Biochemist: Which surface of the target, the flagellar basal body rod protein FlgB from Chlamydiia, does this 66-residue minibinder cover? These are the sequences.

FlgB: MLSKLGHKNFTLLSKLLDLHSSRHRVHAQNIANVNTPNYRRREFKFNKALRNAMEGGTAAHYKSMQGWVDRPNNTPIRNNGNNVDIDMEMVSMQENSASYEIYSQLYTKRSQAVRSAIKGGM

Starting binder: MSDEELNKALQAFALAQADGGPPTSPEERKLYRRGLRLIKKAVAPDKTDEEIDAMDYEDILREIPR

Predicted complex (target, then binder):
């Protein structure tokens, strides 16, 4: 009961760290290609995977979540065929890093609480 | 904060960011605010509700010990 929901939270946090790490790498790829002719920005999404995992409701569903890379058409295409907006990408990457750090700290606090319970439970 | 409340906070905060782009629907903004507020309480349990509401991202990170 307590361990099942605690395990779900631990698994969800771990997976969110992986997803945001992947998203960070996608932002970095876009930034590295800001002047690459015909390059189209990529976007890392996990909304469908997260909704499916929430409907399933188990740690295993959270563990199996996978994001995907999309190529949105929501920014202007420049004369060289590139649609990377460097200012927008940098802001988004910074926001993603902040979310990653929040999840990382929550994970660490959760891990410490589990360790204390195990030691005390002997 | 209970594991159930933490789970709801994580789901709300994660759903609000799952599409990767702002702005989101009114429902996603509400989930984001709720999730973020619960996360703030988790990292800063000694702060009043008014202090929690005033916290930004830098404040949240500053409250988390290494």
């Amino acid at each position: 009961m307590l361990s099942k929901l605690g395990h779900k939270n631990f698994t969800l946090l771990s997976k969110l760290l992986d997803l945001h790490s992947s998203r960070h790498r996608v932002h970095a790829q876009n930034i590295a290609n800001v002047n690459t002719p015909n390059y189209r920005r990529r976007e890392f999404k996990f909304n469908k995977a997260l909704r499916n995992a929430m409907e399933g409701g188990t740690a295993a569903h959270y563990k199996s979540m996978q994001g995907w890379v999309d190529r949105p058409n929501n920014t202007p295409i420049r004369n060289n065929g590139n649609n990377v907006d460097i200012d927008m990408e940098m802001v988004s990457m910074q926001e993603n890093s902040a979310s990653y750090e929040i999840y990382s700290q929550l994970y660490t606090k959760r891990s410490q609480a589990v360790r204390s319970a195990i030691k005390g439970g002997m | 904060m209970s594991d159930e409340e933490l789970n709801k906070a994580l789901q709300a905060f994660a759903l609000a960011q799952a599409d990767g782009g702002p702005p989101t629907s009114p429902e996603e903004r509400k989930l984001y605010r709720r999730g973020l507020r619960l996360i703030k309480k988790a990292v800063a349990p000694d702060k009043t509700d008014e202090e929690i509401d005033a916290m930004d991202y830098e404040d949240i990170l500053r409250e988390i010990p290494r």

Structural biologist: A mostly helical surface. The binder's first helix lies across FlgB's Leu12, Leu13, Leu16, Leu50, Met54 and Tyr103, ending by a short extended stretch around Phe46. Its fourth helix meets FlgB from Ala98 to Lys109. Every structure and outcome here is computed, and none comes from a binding measurement.

Biochemist: With the starting design as the incumbent, what does E28Y do?

Structural biologist: Predicted binding is essentially unchanged. Position 28 is in the binder's second helix, where neither glutamate nor tyrosine keeps a steady contact with FlgB. The incumbent stays.

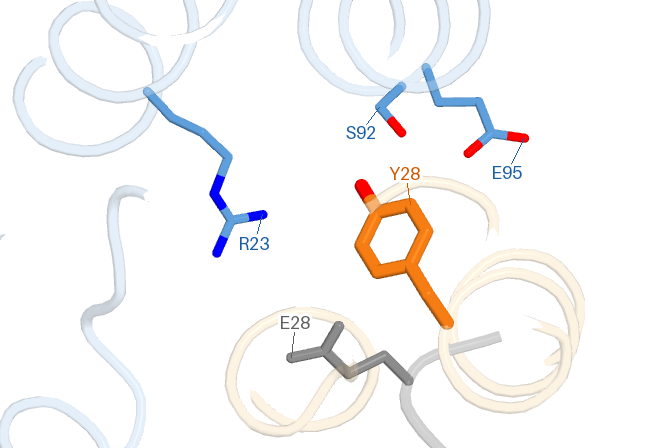
E28Y near FlgB's Arg23, Ser92 and Glu95, with the old side chain gray, the new one orange and target residues blue. Each close-up shows one of several predicted models, with close polar atoms joined by dashes; a bond that most other predictions lack is treated as absent in the text.

Biochemist: And D19Y, in the loop after the first helix?

Structural biologist: Predicted affinity is lower, so Asp19 stays. The aspartate hydrogen-bonds to FlgB's Asn47, whereas tyrosine gives up that bond and leans against FlgB's Arg51. The pose shifts, and the binder's Asp3 and Leu6 lose contacts at the other end of the helix. A small polar group seems to suit this spot better than a ring.

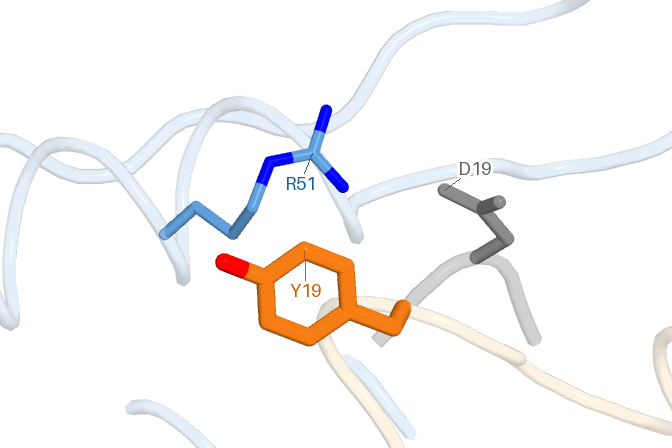
D19Y with FlgB's Arg51, the old binder superimposed on the new pose.

Biochemist: What about L10Y, within the first helix?

Structural biologist: It is predicted to diminish binding and is dropped. Leu10 nestles among FlgB's Leu12, Leu13 and Tyr103. Tyrosine keeps Leu13 and reaches FlgB's Leu106, but loses the other partners. A branched aliphatic side chain probably fits this greasy patch better than a longer, flat ring with a hydroxyl.

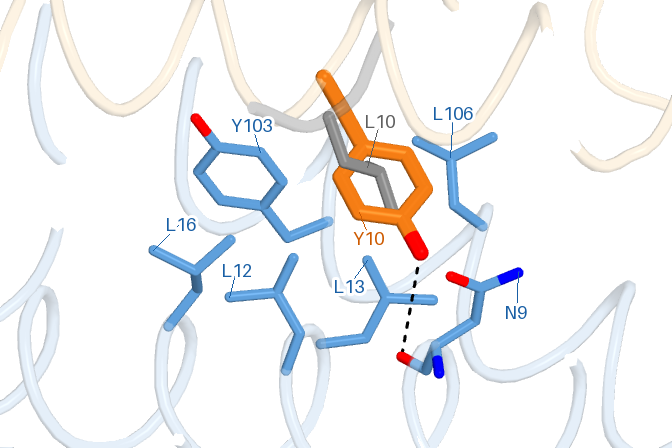
L10Y among FlgB's Asn9, Leu12, Leu13, Leu16, Tyr103 and Leu106.

Biochemist: How does Y57L fare in the fourth helix?

Structural biologist: Predicted binding is about the same. Tyr57 rests on FlgB's Ala98 and Ile102, which leucine only grazes. That looser contact has no evident cost in this design, but brings no gain, so tyrosine remains.

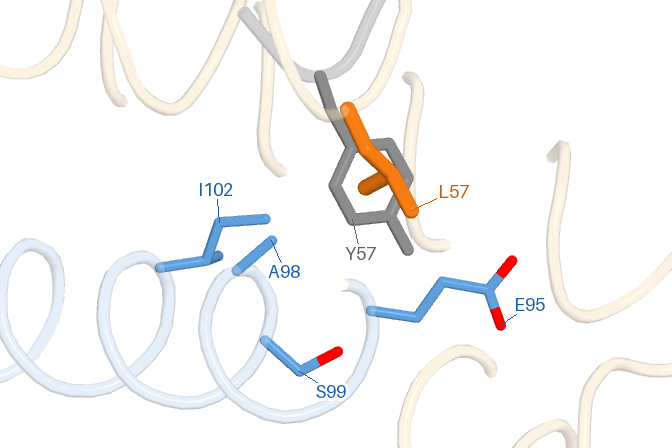
Y57L beside FlgB's Glu95, Ala98, Ser99 and Ile102.

Biochemist: What happens with P65R, at the end of that helix?

Structural biologist: Predicted binding is improved, and this variant becomes the incumbent. Pro65 lay against FlgB's Lys109, while arginine forms a salt bridge with FlgB's Glu101. The binder also gains backbone hydrogen bonds from Arg66 to the target's Lys109 and from Gly21 to its Glu43. The charge pairing may help, as may replacing proline with a residue more at home in a helix.

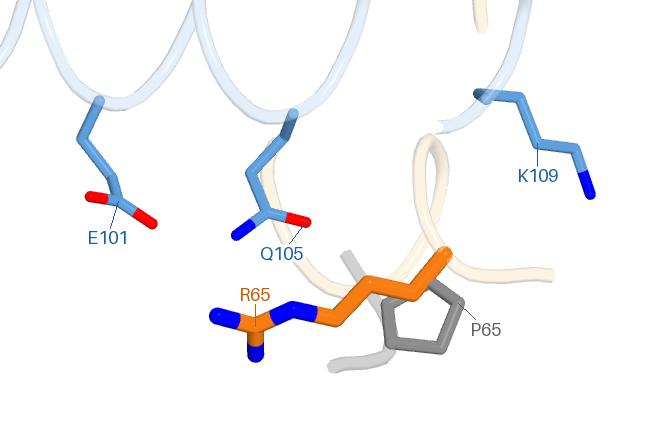
P65R with FlgB's Glu101, Gln105 and Lys109.

Biochemist: Back in the first helix, what of A14L?

Structural biologist: Predicted affinity is much lower, and alanine is kept. Ala14 sits against FlgB's Leu16. With leucine there, the complex cannot be modelled with confidence, so I can't describe new contacts. My inference is that the helix lies too close to the target here for a large side chain.

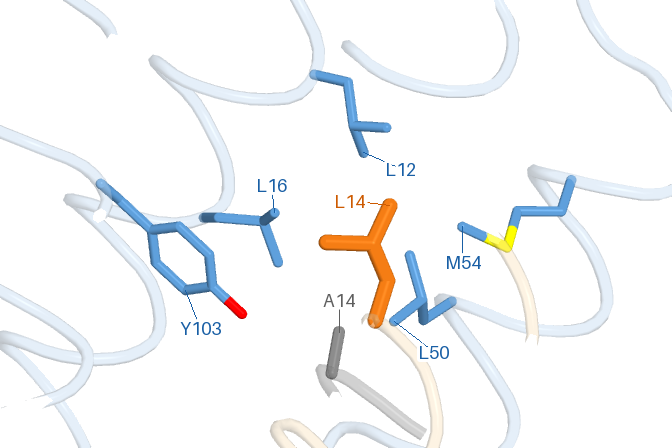
A14L with FlgB's Leu12, Leu16, Leu50, Met54 and Tyr103.

Biochemist: And A18S, a turn further along?

Structural biologist: That mutation is predicted to boost binding, and it joins Arg65 in the incumbent. Ala18 touches FlgB's Phe46 and Asn47, pairs with them backbone to backbone, and has a backbone hydrogen bond with FlgB's Arg23. Serine does all the same things, so the contacts don't explain the gain.

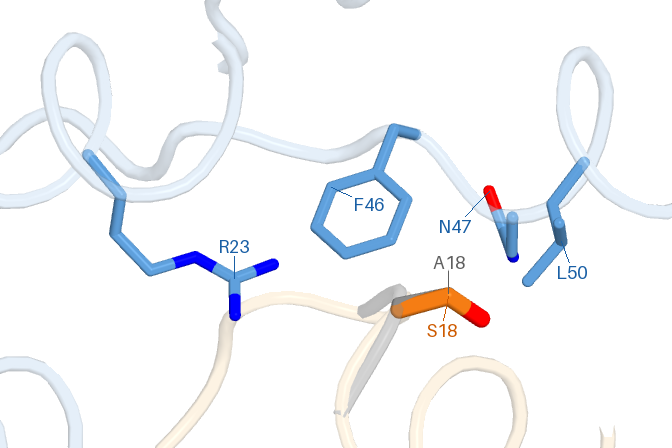
A18S beside FlgB's Arg23, Phe46, Asn47 and Leu50.

Biochemist: What does N7L do near the start of the helix?

Structural biologist: Predicted affinity is higher, making this the new incumbent. Asn7 touched FlgB's Leu5 and hydrogen-bonded to its Asn9. Leucine keeps Leu5, adds FlgB's Lys8 and still bonds to Asn9 through the backbone. A nonpolar side chain plausibly suits a leucine and the hydrocarbon stem of a lysine. Further away, the binder's Asp19 gains a backbone bond with FlgB's Lys45, while Gly21 loses its bond to the target's Glu43.

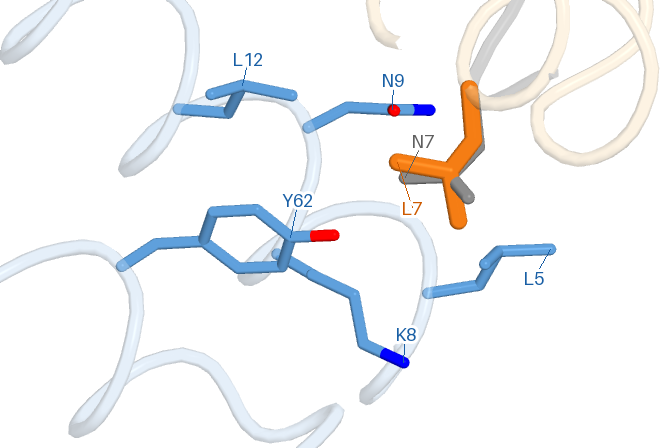
N7L among FlgB's Leu5, Lys8, Asn9, Leu12 and Tyr62.

Biochemist: How about F13H, exchanging one ring for another?

Structural biologist: Predicted binding is reduced, so Phe13 stays. Both rings lie against FlgB's Ser99 and Tyr103, and histidine even adds a hydrogen bond to that tyrosine. Burying a polar ring means stripping water from it, and the new bond may not repay that cost.

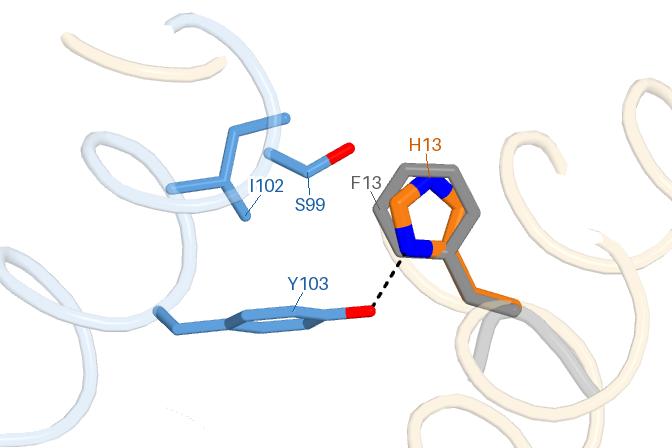
F13H next to FlgB's Ser99, Ile102 and Tyr103.

Biochemist: What comes of G21T, in the loop?

Structural biologist: It leaves predicted binding essentially unchanged and isn't carried forward. Gly21 only brushes FlgB's Glu43. Threonine makes a backbone bond there, hydrogen-bonds to FlgB's His27 and touches its Arg23 and Ser92. Meanwhile, the binder's Ser18 and Asp19 lose their backbone bonds with the target's Arg23 and Lys45, so gains and losses may cancel.

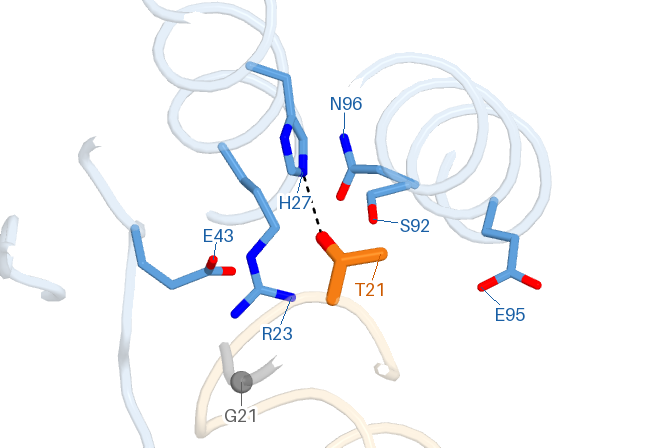
G21T with FlgB's Arg23, His27, Glu43, Ser92, Glu95 and Asn96, the old binder superimposed on the new pose.

Biochemist: And I64D, in the fourth helix?

Structural biologist: Predicted binding is greatly reduced, and isoleucine stays. Ile64 covers FlgB's Gln105 and Leu106, but aspartate retains only Gln105. The interface rearranges: the binder's Ile39 now meets the target's Ile102 and Leu106, and Gln17 loses its hydrogen bond to the target's Tyr103. A carboxylate is probably a poor cover for this hydrophobic surface, and it may also unsettle the binder's own helix.

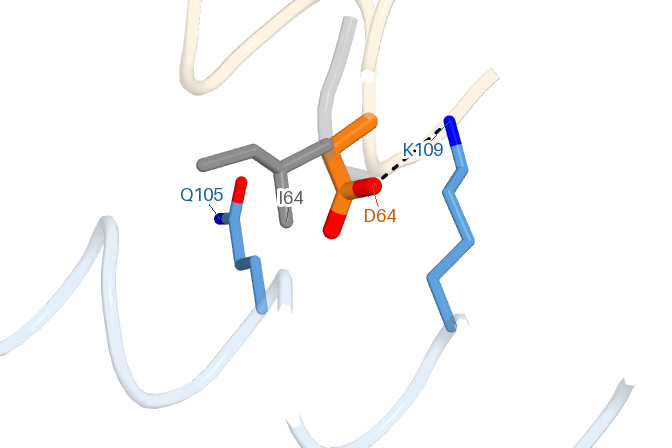
I64D with FlgB's Gln105 and Lys109, the old binder superimposed on the new pose.

Biochemist: What does Y57L do on the present incumbent?

Structural biologist: This time predicted affinity is lower, so Tyr57 is retained. In this design the tyrosine reaches FlgB's Glu101 as well as Ala98 and Ile102, and leucine misses Glu101. The ring's extra reach may explain why a mutation that was neutral earlier now has a cost.

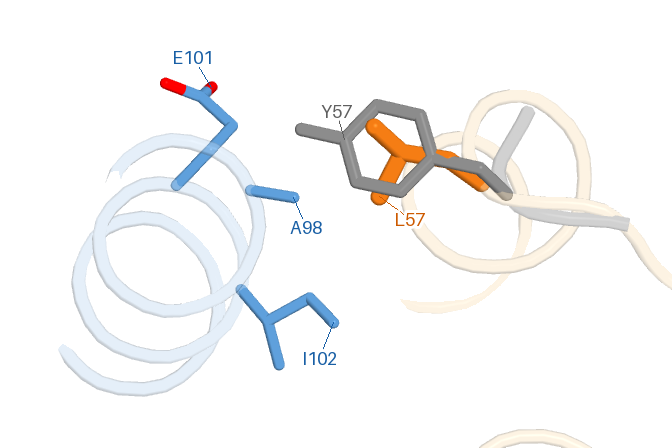
Y57L beside FlgB's Ala98, Glu101 and Ile102.

Biochemist: What about D19A?

Structural biologist: The mutation is predicted to diminish binding and is set aside. Asp19 now has a salt bridge and a backbone bond with FlgB's Lys45, besides its hydrogen bond to Asn47. Alanine merely skims this area. Both a larger and a smaller replacement lose the Asn47 bond, which suggests that the aspartate's polar chemistry matters, beyond its size.

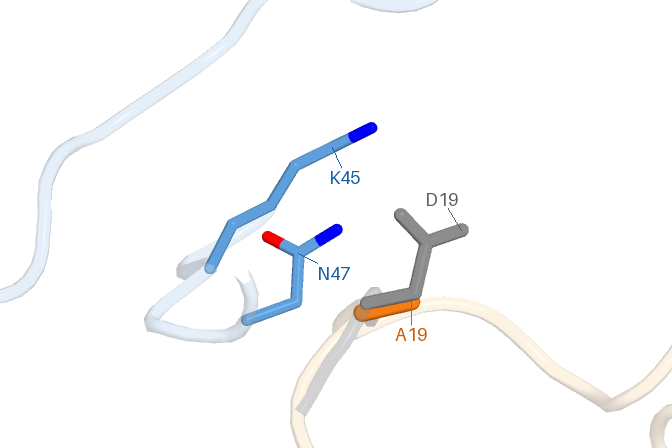
D19A with FlgB's Lys45 and Asn47.

Biochemist: How does Q11L turn out, in the first helix?

Structural biologist: Predicted binding is reduced, and glutamine remains. Gln11 lies against FlgB's Met54 and hydrogen-bonds to its Tyr62. Leucine touches both and adds FlgB's Leu12, but cannot make the hydrogen bond. That bond appears to be worth more than the extra nonpolar contact.

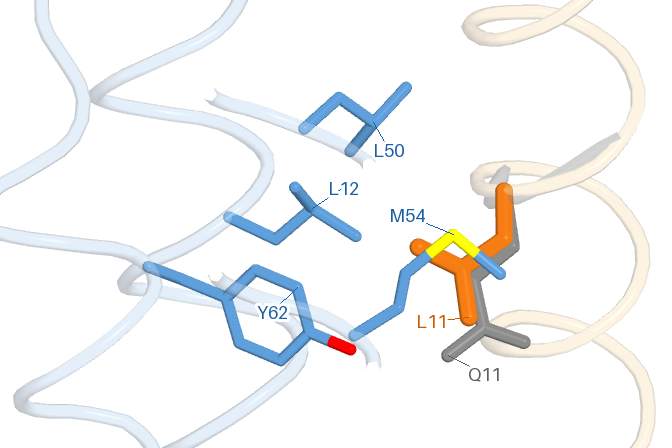
Q11L among FlgB's Leu12, Leu50, Met54 and Tyr62.

Biochemist: And reversing a charge with R65D?

Structural biologist: Predicted affinity is lower, so arginine is kept. In the incumbent, Arg65 rests against FlgB's Gln105, without a steady salt bridge to Glu101. Aspartate loses that contact and makes a backbone bond with FlgB's Lys109. Since arginine outperforms both proline and aspartate, a long, positive side chain seems to suit this spot, though the salt bridge alone can't account for it.

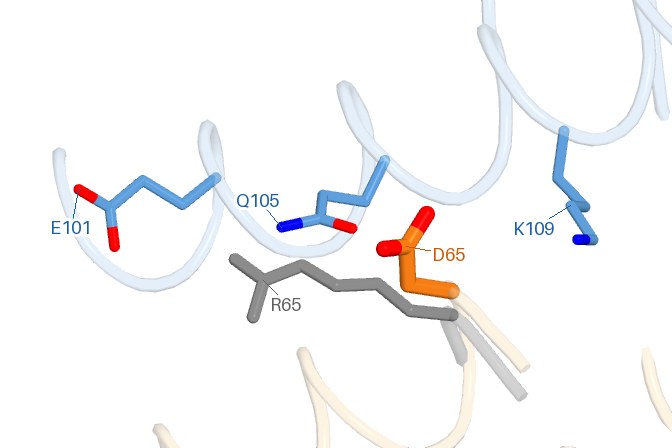
R65D with FlgB's Glu101, Gln105 and Lys109.

Biochemist: What does P23S do in the binder's loop?

Structural biologist: Predicted binding is about the same, and the incumbent stands. Pro23 just grazes FlgB's Glu95, and serine is equally peripheral, near the target's Val91, Ser92 and Glu95. The backbone bond between the binder's Asp19 and FlgB's Lys45 disappears here too, as it does in both neutral and weaker variants, so its loss says little by itself.

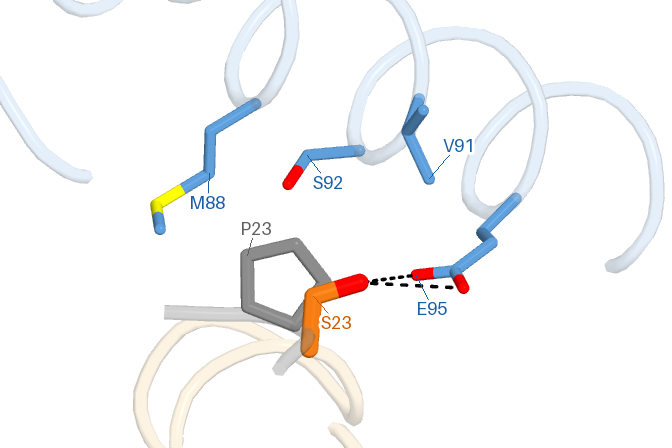
P23S near FlgB's Met88, Val91, Ser92 and Glu95.

Biochemist: Which design comes out best overall?

Structural biologist: The one carrying N7L+A18S+P65R. Its predicted affinity is much higher than the starting design's, and its interface is modelled with confidence.

Final binder: MSDEELLKALQAFALAQSDGGPPTSPEERKLYRRGLRLIKKAVAPDKTDEEIDAMDYEDILREIRR

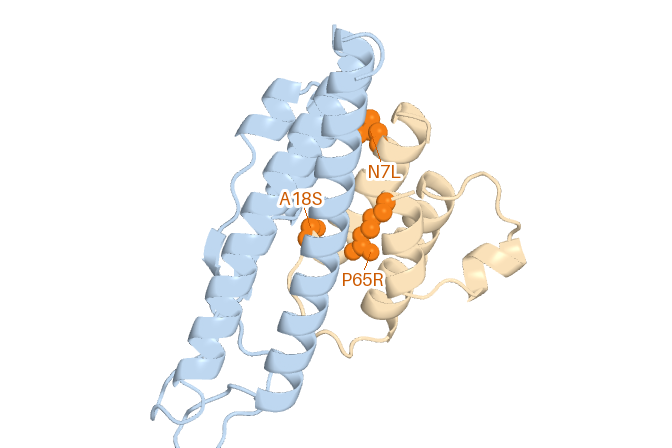
The whole final complex, with FlgB pale blue, the binder pale orange and the side chains that differ from the start shown as orange spheres.

Biochemist: So what does FlgB want from a binder?

Structural biologist: The predictions favor a close-fitting first helix with a nonpolar face: leucine at 7 against FlgB's Leu5 and Lys8, leucine at 10 against its Leu12, Leu13 and Tyr103, phenylalanine at 13 on its Tyr103, and a small alanine at 14 against its Leu16. Around that face they favor specific polar partners, with the binder's Gln11 bonding to the target's Tyr62, and Asp19 to the target's Lys45 and Asn47. Serine is preferred to alanine at 18, where the backbones pair.

On the fourth helix, they favor tyrosine at 57 over FlgB's Ala98, Glu101 and Ile102, isoleucine at 64 over its Leu106, and arginine at 65 near its Glu101 and Gln105. Binder positions 21, 23 and 28 tolerate the mutations tried, without benefit. Above all, the predictions argue against bulk at 14 and a negative charge at 64. They also disfavor tyrosine at 10, histidine at 13, aspartate at 65 and giving up the hydrogen-bonding side chains at 11 and 19.